Client: Which surface of the target does this binder cover? The target is methylthioribulose-1-phosphate dehydratase from Yersinia pseudotuberculosis serotype IB, and the binder is a 65-residue minibinder.

Target sequence: MTENRQLGALLAACHWIGEKGWCPATGGNMSLRLDLAHCLITESGKDKGSLAAEDFLLVETANNHVPSGRTPSAETGLHTLLYRLYPEIQAVLHTHSVNATVLSRVERSNALVLQGYEMQKSLSGQRSHLDAVVIPIFDNDQDIPVLAQRVAAYADNRPLQYGFLVRGHGLYCWGNSVVEARRHLEGLEFLFQCELQRRLFDVNSNVDVKPNVDVNPNVEAK

Starting binder: MLERIRDRVSAKAYDNLRIVERMAESEEELEELVEALDEADPEDLDEVVREQLDEIAERQERRAR

Computed backbone of the complex, before any changes:
């Protein structure tokens, strides 16, 4: 009964994310797993820098149902998908930072590959700057069930590890605790900024960065 | 258990009640909620639920800081 005590930690993370400017104009949403069948998700239209506990909705992960009949964020389906795919996930963070948004457009392939940065070690399981960190990029879609289906189809073939980008939209990332989700978000934002700045300094070189993995996250049907 | 309160509170308060019920740390905390709801005047039920939710979140936030 006492193991799921992370609402206050999620609130602190949301306030920190708001201070970073990664959820401008009330964009983004954050969620917390309560058990295998339920999560809490931020209500739409709330400023993340000033959230209160009452700004979260209880959602059934299987069907996105809100027991009170209130309407959750349209993007709830991406959170609940992740909770269904990976029982160990405890928090999911969706942000609209400038770096994530721009990088998802600048990278013309369907995956961002990060390599050569010490801060890759902030991501659980990464032990060396020489590891390749693969962040899939999905085309944006206002039909969230369709977008969720694309993410699910990708996951059937390859595990989603730390997060994914939605082109021109933002980042979804997660962790097995609020602390881990927050560390993954901070680490990824650092790496995105580094990668964007590196690409700016390389603009006059004829070197393109290409993914080394056979990944196509934008397949809708098979 | 607390479904009998659904029609006596706002939709938002009912959502908060469901959250408090799932976030309670102990049987004592649940018993305190039930007692407060049973003793409260009907016009105060929304506030009783909100106060309990805020107390849980504040305790956890202090722990996280």
């Amino acid at each position: 009964m006492t193991e799921n005590r992370q609402l206050g930690a999620l609130l602190a993370a949301c306030h920190w994310i708001g201070e970073k400017g990664w959820c401008p104009a009330t964009g983004g949403n954050m969620s917390l797993r309560l058990d295998l069948a339920h999560c809490l998700i931020t209500e739409s239209g709330k400023d993340k820098g000033s959230l209160a506990a009452e700004d979260f909705l209880l959602v059934e992960t299987a069907n996105n149902h809100v027991p009170s009949g209130r309407t959750p964020s349209a993007e709830t389906g991406l959170h609940t998908l992740l909770y269904r795919l990976y029982p160990e996930i405890q928090a999911v963070l969706h942000t609209h930072s400038v770096n994530a948004t721009v990088l998802s457009r600048v990278e013309r392939s369907n995956a961002l590959v990060l390599q050569g940065y010490e801060m890759q070690k902030s991501l659980s399981g990464q032990r060396s700057h020489l590891d390749a960190v693969v962040i899939p990029i999905f085309d944006n879609d206002q039909d969230i069930p369709v977008l969720a289906q694309r993410v699910a189809a990708y996951a059937d073939n390859r595990p989603l590890q730390y997060g994914f980008l939605v082109r021109g939209h933002g980042l979804y990332c997660w962790g097995n605790s609020v602390v881990e989700a927050r560390r993954h978000l901070e680490g990824l934002e650092f790496l995105f900024q580094c990668e964007l700045q590196r690409r700016l300094f390389d603009v006059n070189s004829n070197v393109d960065v290409k993914p080394n993995v056979d990944v196509n996250p934008n397949v809708e049907a098979k | 258990m607390l479904e009998r309160i659904r029609d006596r509170v706002s939709a938002k308060a009912y959502d908060n009640l469901r959250i408090v019920e799932r976030m309670a740390e102990s049987e004592e905390e649940l018993e305190e909620l039930v007692e407060a709801l049973d003793e409260a005047d009907p016009e105060d039920l929304d506030e009783v639920v909100r106060e309990q939710l805020d107390e849980i979140a504040e305790r956890q936030e202090r722990r996280a800081r």

Consultant: It covers the start of a helix near the target's N-terminus, neighbouring strands that include Leu34, His38 and Phe56 to Leu58, a helical patch at Ala53 and Glu54, and a loop bearing Pro67, Ser68 and Arg70. The binder meets these with its second and fourth helices. All structures and outcomes here are computed predictions, with no binding measured. Each variant is compared with the reference, meaning the best design so far.

Client: What does glutamate in place of Met23 do in the binder's second helix?

Consultant: Predicted binding is essentially unchanged, so the starting design remains the reference. Methionine rests against target Leu7. Glutamate keeps that contact and adds hydrogen bonds to the backbone of target Gln6 and Leu7, while a few contacts appear elsewhere. The cost of drawing a charged group out of water may offset these gains.

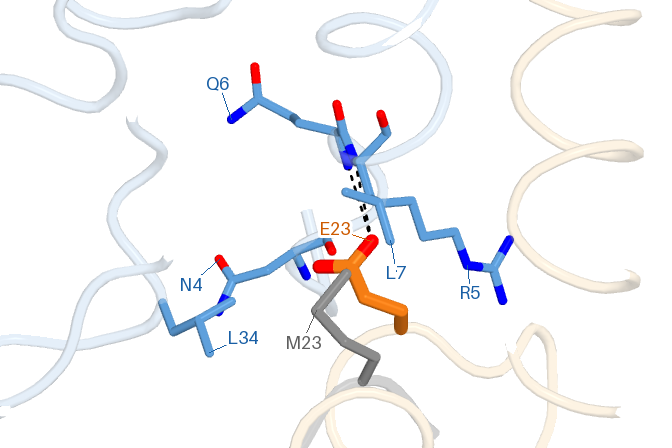
Glutamate in place of Met23, with the old side chain gray, the new one orange, and target residues including Arg5, Gln6 and Leu7 blue. Dashes in these pictures mark polar contacts in a single prediction; the text counts only contacts that most of the models share.

Client: What about threonine in place of Arg22, with tyrosine in place of Ala57?

Consultant: Predicted binding is far weaker, and neither change is kept. Binder Arg22 lies against target Leu34 and Leu58, forms a salt bridge with Asp35 and hydrogen-bonds to His38. Binder Ala57, in the fourth helix, just grazes target Leu7, Gly8, Leu11 and Ala53. The variant cannot be placed reliably on the target. Threonine may be too short, or tyrosine too bulky, but their effects cannot be separated.

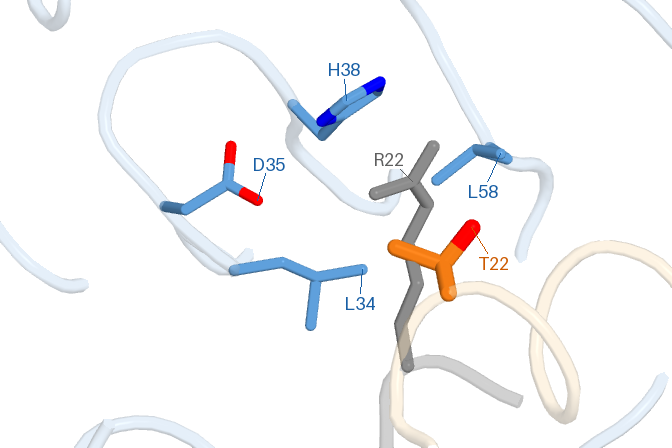
Threonine in place of Arg22, with target Leu34, Asp35, His38 and Leu58.

Client: And proline in place of Met23?

Consultant: It underperforms badly in silico, so methionine stays. Where methionine touches target Leu7, the variant offers no dependable arrangement to inspect. Proline lacks a backbone amide hydrogen and plausibly distorts this end of the second helix.

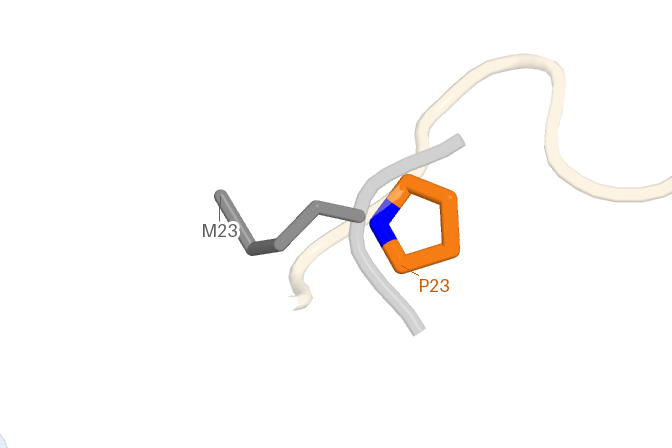
Proline in place of Met23, with the old binder overlaid on the new pose and no target residue near enough to draw.

Client: How does asparagine in place of Asp15 fare?

Consultant: Predicted binding is stronger, and this becomes the reference. The aspartate, in the second helix, hydrogen-bonds to target Ser68 and pairs with Arg70. Asparagine instead rests on target Leu57 and hydrogen-bonds to the backbone of Phe56 and Leu58. Its amide can both donate and accept hydrogen bonds, which probably suits an exposed strand edge better than a carboxylate that only accepts.

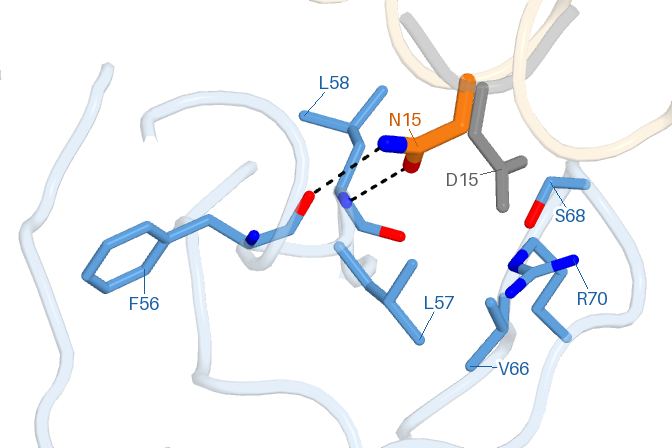
Asparagine in place of Asp15, with target Phe56, Leu57, Leu58, Ser68 and Arg70.

Client: What happens with glutamine in place of Asn15 and aspartate in place of Glu25?

Consultant: Predicted binding is sharply reduced, and the reference stands. No trustworthy complex emerges. Binder Glu25, in a loop, only brushes target Arg5, whereas Asn15 bonds to the target strand. Glutamine's extra methylene might carry the amide past its backbone partners, though the paired changes leave that unproven.

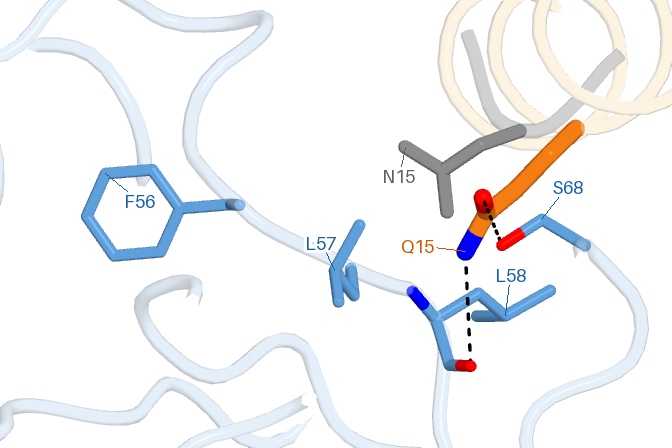
Glutamine in place of Asn15, with target Phe56, Leu57, Leu58 and Ser68.

Client: And tyrosine in place of Arg22, together with alanine in place of Glu61?

Consultant: This variant outperforms the reference in silico, and both changes carry forward. Tyrosine gives up arginine's salt bridge to target Asp35 and its contact with Leu58, but lies against Leu34, Asp35 and His38 and hydrogen-bonds to the latter two. A ring tipped with a hydroxyl seems suited to this partly greasy, partly polar patch. In the fourth helix, Ala61 touches target Gly8 as glutamate does, while binder Gln60 loses a hydrogen bond to the backbone of target Asn4. Neither change can take the credit alone.

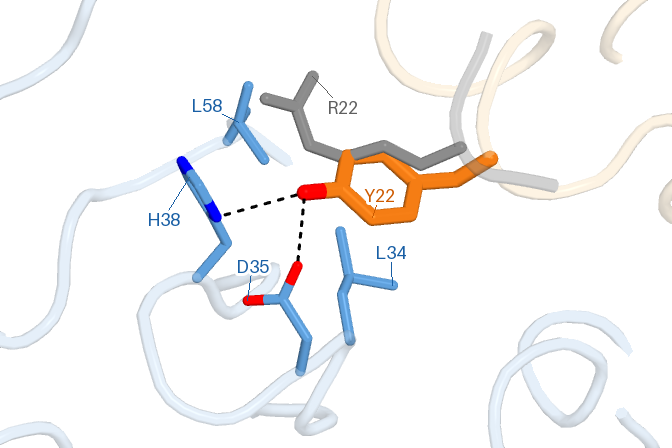
Tyrosine in place of Arg22, with target Leu34, Asp35, His38 and Leu58.

Client: Suppose the binder has leucine in place of Arg8, glutamate in place of Met23, aspartate in place of Glu25 and arginine in place of Gln52?

Consultant: Predicted binding is slightly improved, and all four enter the reference. Met23 rests against target Asn4 and Leu7. Glu23 touches Arg5 and Leu7 and hydrogen-bonds to the backbone of Arg5, Gln6 and Leu7, plausibly capping the target helix, whose first amide groups lack partners. Asp25 turns a glancing contact with target Arg5 into a hydrogen bond through its own backbone. Binder positions 8 and 52 make no lasting target contact, and some contacts elsewhere are lost. Since Glu23 alone is neutral in the starting design, any benefit from it may depend on its surroundings.

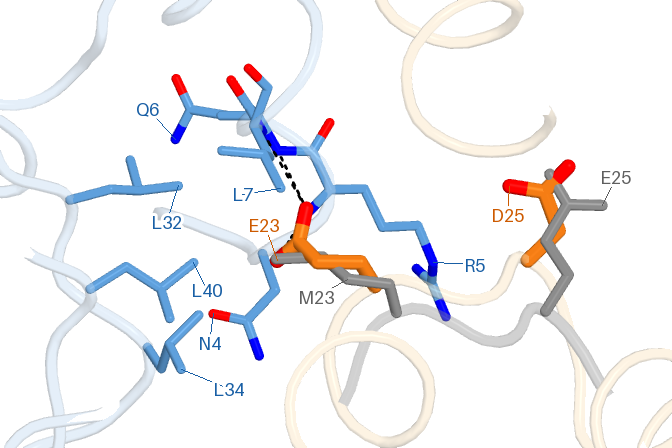
Glutamate in place of Met23 and aspartate in place of Glu25, with target residues including Asn4, Arg5, Gln6 and Leu7.

Client: What does leucine in place of Ala24 do?

Consultant: Predicted binding is much weaker, so alanine is retained. This loop residue hydrogen-bonds through its backbone to target Arg5, and with leucine the binder finds no convincing position. A larger side chain may crowd the loop or alter its shape.

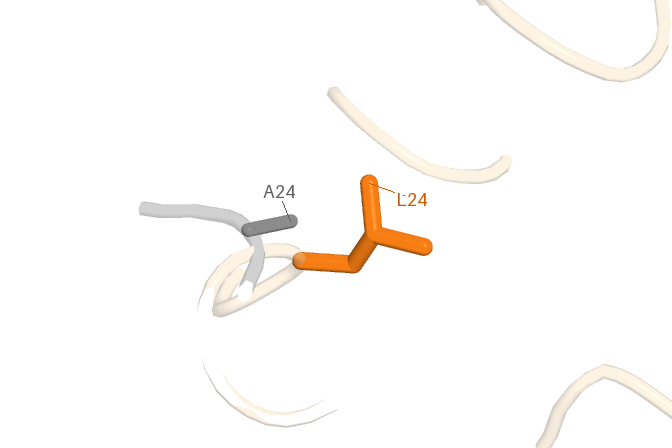
Leucine in place of Ala24, with the old binder overlaid on the new pose and no target residue within drawing range.

Client: And glutamate in place of Ala24, plus tryptophan in place of Asp54?

Consultant: The pair underperforms severely in silico and is dropped. Its placement is too uncertain to show whether the loop's bond to target Arg5 survives. The result fits a need for a small residue at 24, but binder Asp54 skims target Ala53, and a bulky tryptophan there could also interfere.

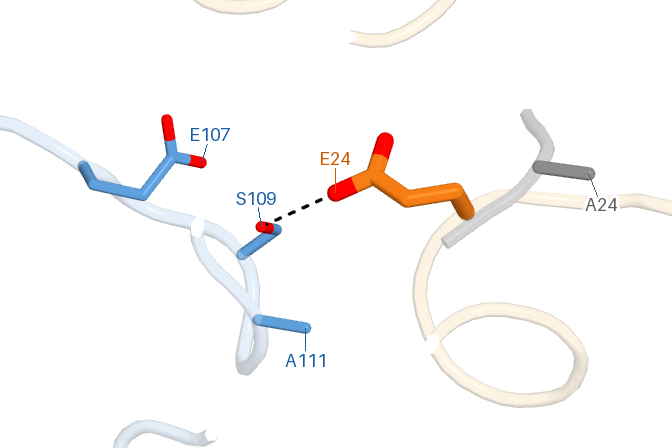
Glutamate in place of Ala24, with the old binder overlaid on the new pose and target Glu107, Ser109 and Ala111.

Client: How about glutamine in place of Asn15 with glutamate in place of Ala61?

Consultant: Predicted binding is greatly reduced, leaving the reference as it is. Binder Asn15 bonds to the target strand and Ala61 touches target Gly8, but their replacements yield no reliable contacts. Glu61 is tolerated in earlier designs, while both Gln15 variants fare poorly, so glutamine is the likelier cause.

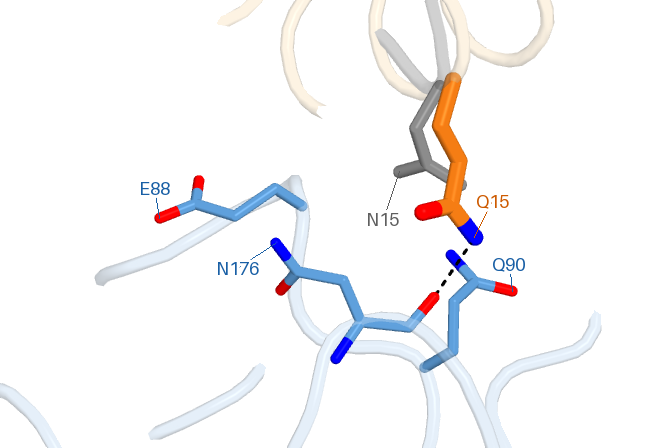
Glutamine in place of Asn15, with the old binder overlaid on the new pose and target Glu88, Gln90 and Asn176.

Client: What follows from isoleucine in place of Leu2 and leucine in place of Val9?

Consultant: Predicted binding is slightly stronger, and both are kept. Neither position, in the first helix and the following loop, touches the target consistently before or after. Binder Ala11 regains a contact with target Arg70, perhaps through a small shift in the fold, but the contacts explain little.

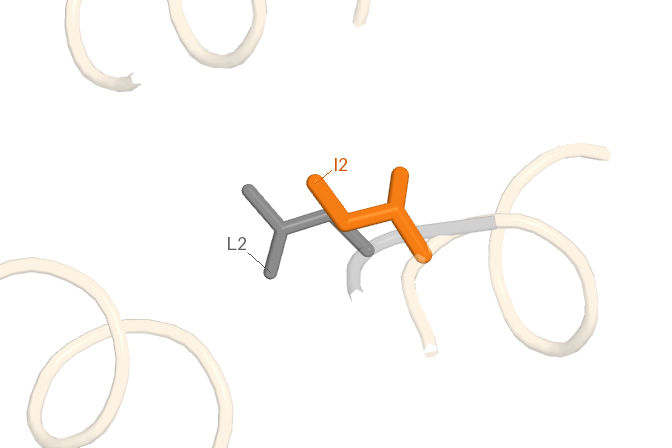
Isoleucine in place of Leu2, with no target residue close enough to draw.

Client: And serine in place of Glu23, with isoleucine in place of Ala57?

Consultant: Predicted binding is weaker, and neither is adopted. Serine only grazes target Asn4, giving up glutamate's hydrogen bonds to the backbone of Gln6 and Leu7. Binder Ala24 and Asp25 also lose their bonds to target Arg5. Isoleucine sits more fully against the target than alanine, at Leu7 and Ala53, and new hydrogen bonds reach target Asn4 and Pro67. These apparently fail to make up for the losses around the binder's loop.

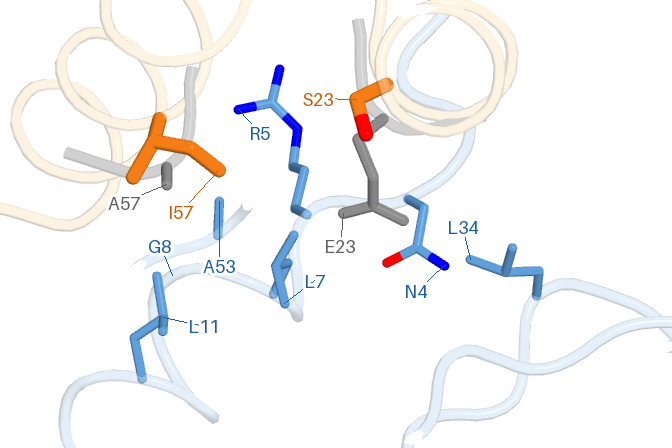
Serine in place of Glu23 and isoleucine in place of Ala57, with target residues including Asn4, Arg5, Leu7 and Ala53.

Client: What about aspartate in place of Asn15 and serine in place of Ala57?

Consultant: The variant underperforms by a wide margin in silico and is set aside. Aspartate recovers its links to target Ser68 and Arg70 and keeps those to Leu57 and Leu58, but loses the hydrogen bond to the Phe56 backbone. Serine, like alanine, hardly meets the target. Binder Tyr22 also loses its bond to target His38, and binder Ala24 its bond to target Arg5. Serine may contribute, but the result agrees with the earlier single change favoring asparagine.

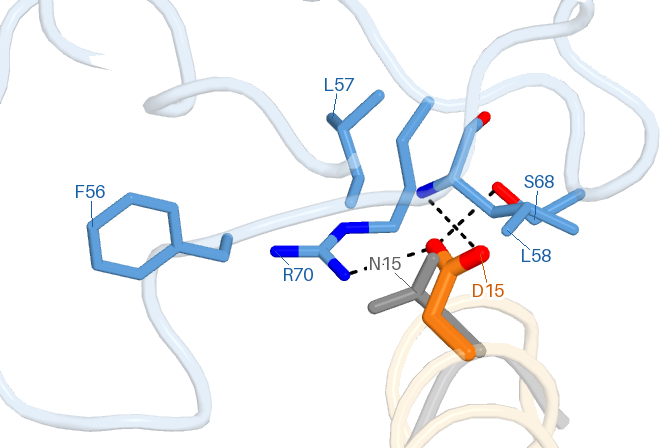
Aspartate in place of Asn15, with target Phe56, Leu57, Leu58, Ser68 and Arg70.

Client: How do lysine in place of Tyr22 and asparagine in place of Arg50 fare?

Consultant: Predicted binding is far weaker, so the reference holds. Tyr22 engages target Leu34, Asp35 and His38, and Arg50, in the fourth helix, lies against target Glu54. Neither replacement keeps a stable contact, and the binder sits differently. Losing either support could account for the shift.

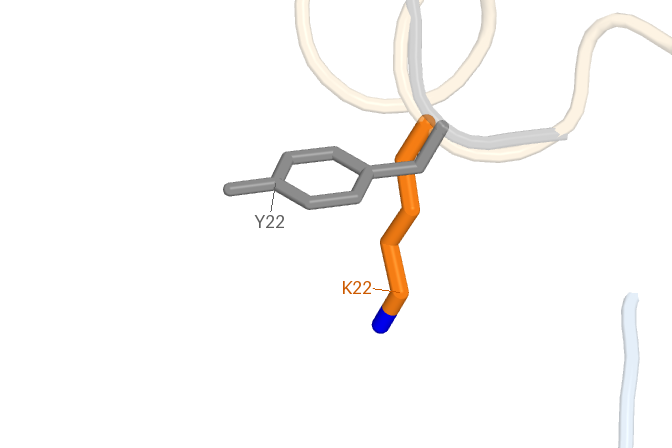
Lysine in place of Tyr22, with the old binder overlaid on the new pose and no target residue near enough to show.

Client: And aspartate in place of Lys12, with tryptophan in place of Ser26?

Consultant: Predicted binding is heavily reduced, and both are discarded. Binder Lys12 lies against the similarly charged target Arg70, so aspartate might seem attractive, yet no credible complex results. Binder Ser26 lightly touches target Arg5. Aspartate could destabilize the second helix, or tryptophan could disturb the loop, and the cause remains open.

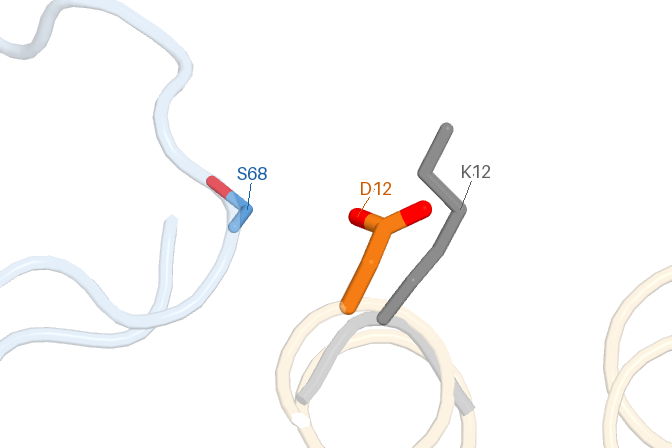
Aspartate in place of Lys12, with the old binder overlaid on the new pose and target Ser68.

Client: What do glutamate in place of Arg6 and arginine in place of Leu45 do?

Consultant: Predicted binding is improved, making this the reference. These positions, in the first and fourth helices, have no persistent target contact in either form, and binder Lys12 stops resting on target Arg70. The contacts do not explain the gain, which might reflect the binder's own fold or charge distribution.

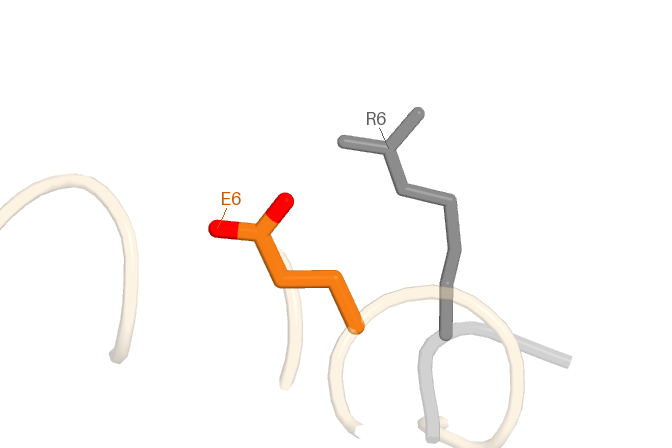
Glutamate in place of Arg6, with no target residue close enough to show.

Client: Which design comes out best overall?

Consultant: That reference does, with predicted binding far stronger than at the start and a confidently modelled interface. It carries Ile2, Glu6, Leu8, Leu9, Asn15, Tyr22, Glu23, Asp25, Arg45, Arg52 and Ala61.

Final binder: MIERIEDLLSAKAYNNLRIVEYEADSEEELEELVEALDEADPEDRDEVVRERLDEIAERQARRAR

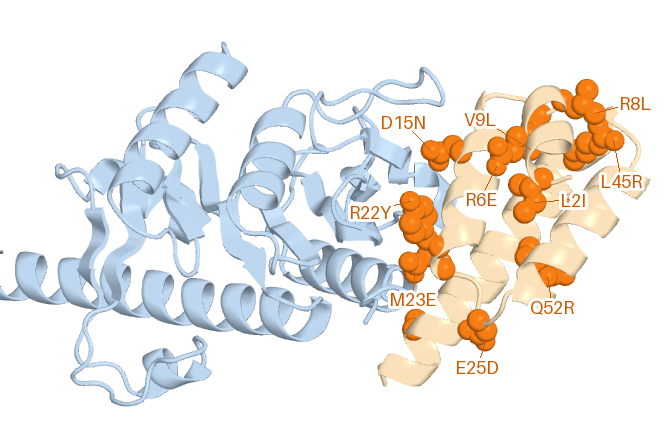
The whole final complex, with the target pale blue, the binder pale orange and side chains that differ from the start as orange spheres.

Client: So what does this target want from a binder?

Consultant: The predictions favor hydrogen bonds to its exposed backbone. The clearest case is asparagine at binder position 15, meeting target Phe56 and Leu58. With less certainty, because their gains come alongside other changes, they favor tyrosine at 22 against target Leu34, Asp35 and His38, and glutamate at 23 at the start of the target helix. A small alanine at 24, followed by Asp25, presents the loop's backbone to target Arg5.

Around these, binder Ile19 covers target Leu40, binder Arg50 and Leu53 meet target Glu54 and Ala53, and binder Gln60 bonds to the backbone of target Leu7 and Gly8, with binder Ala61 alongside.

The predictions argue against aspartate at 15, proline at 23 and leucine at 24. Paired changes also cast doubt on glutamine at 15, threonine or lysine at 22, serine at 23, glutamate at 24 and replacing Ala57. Positions away from the interface deserve attention too, since changes there can improve predicted binding without touching the target.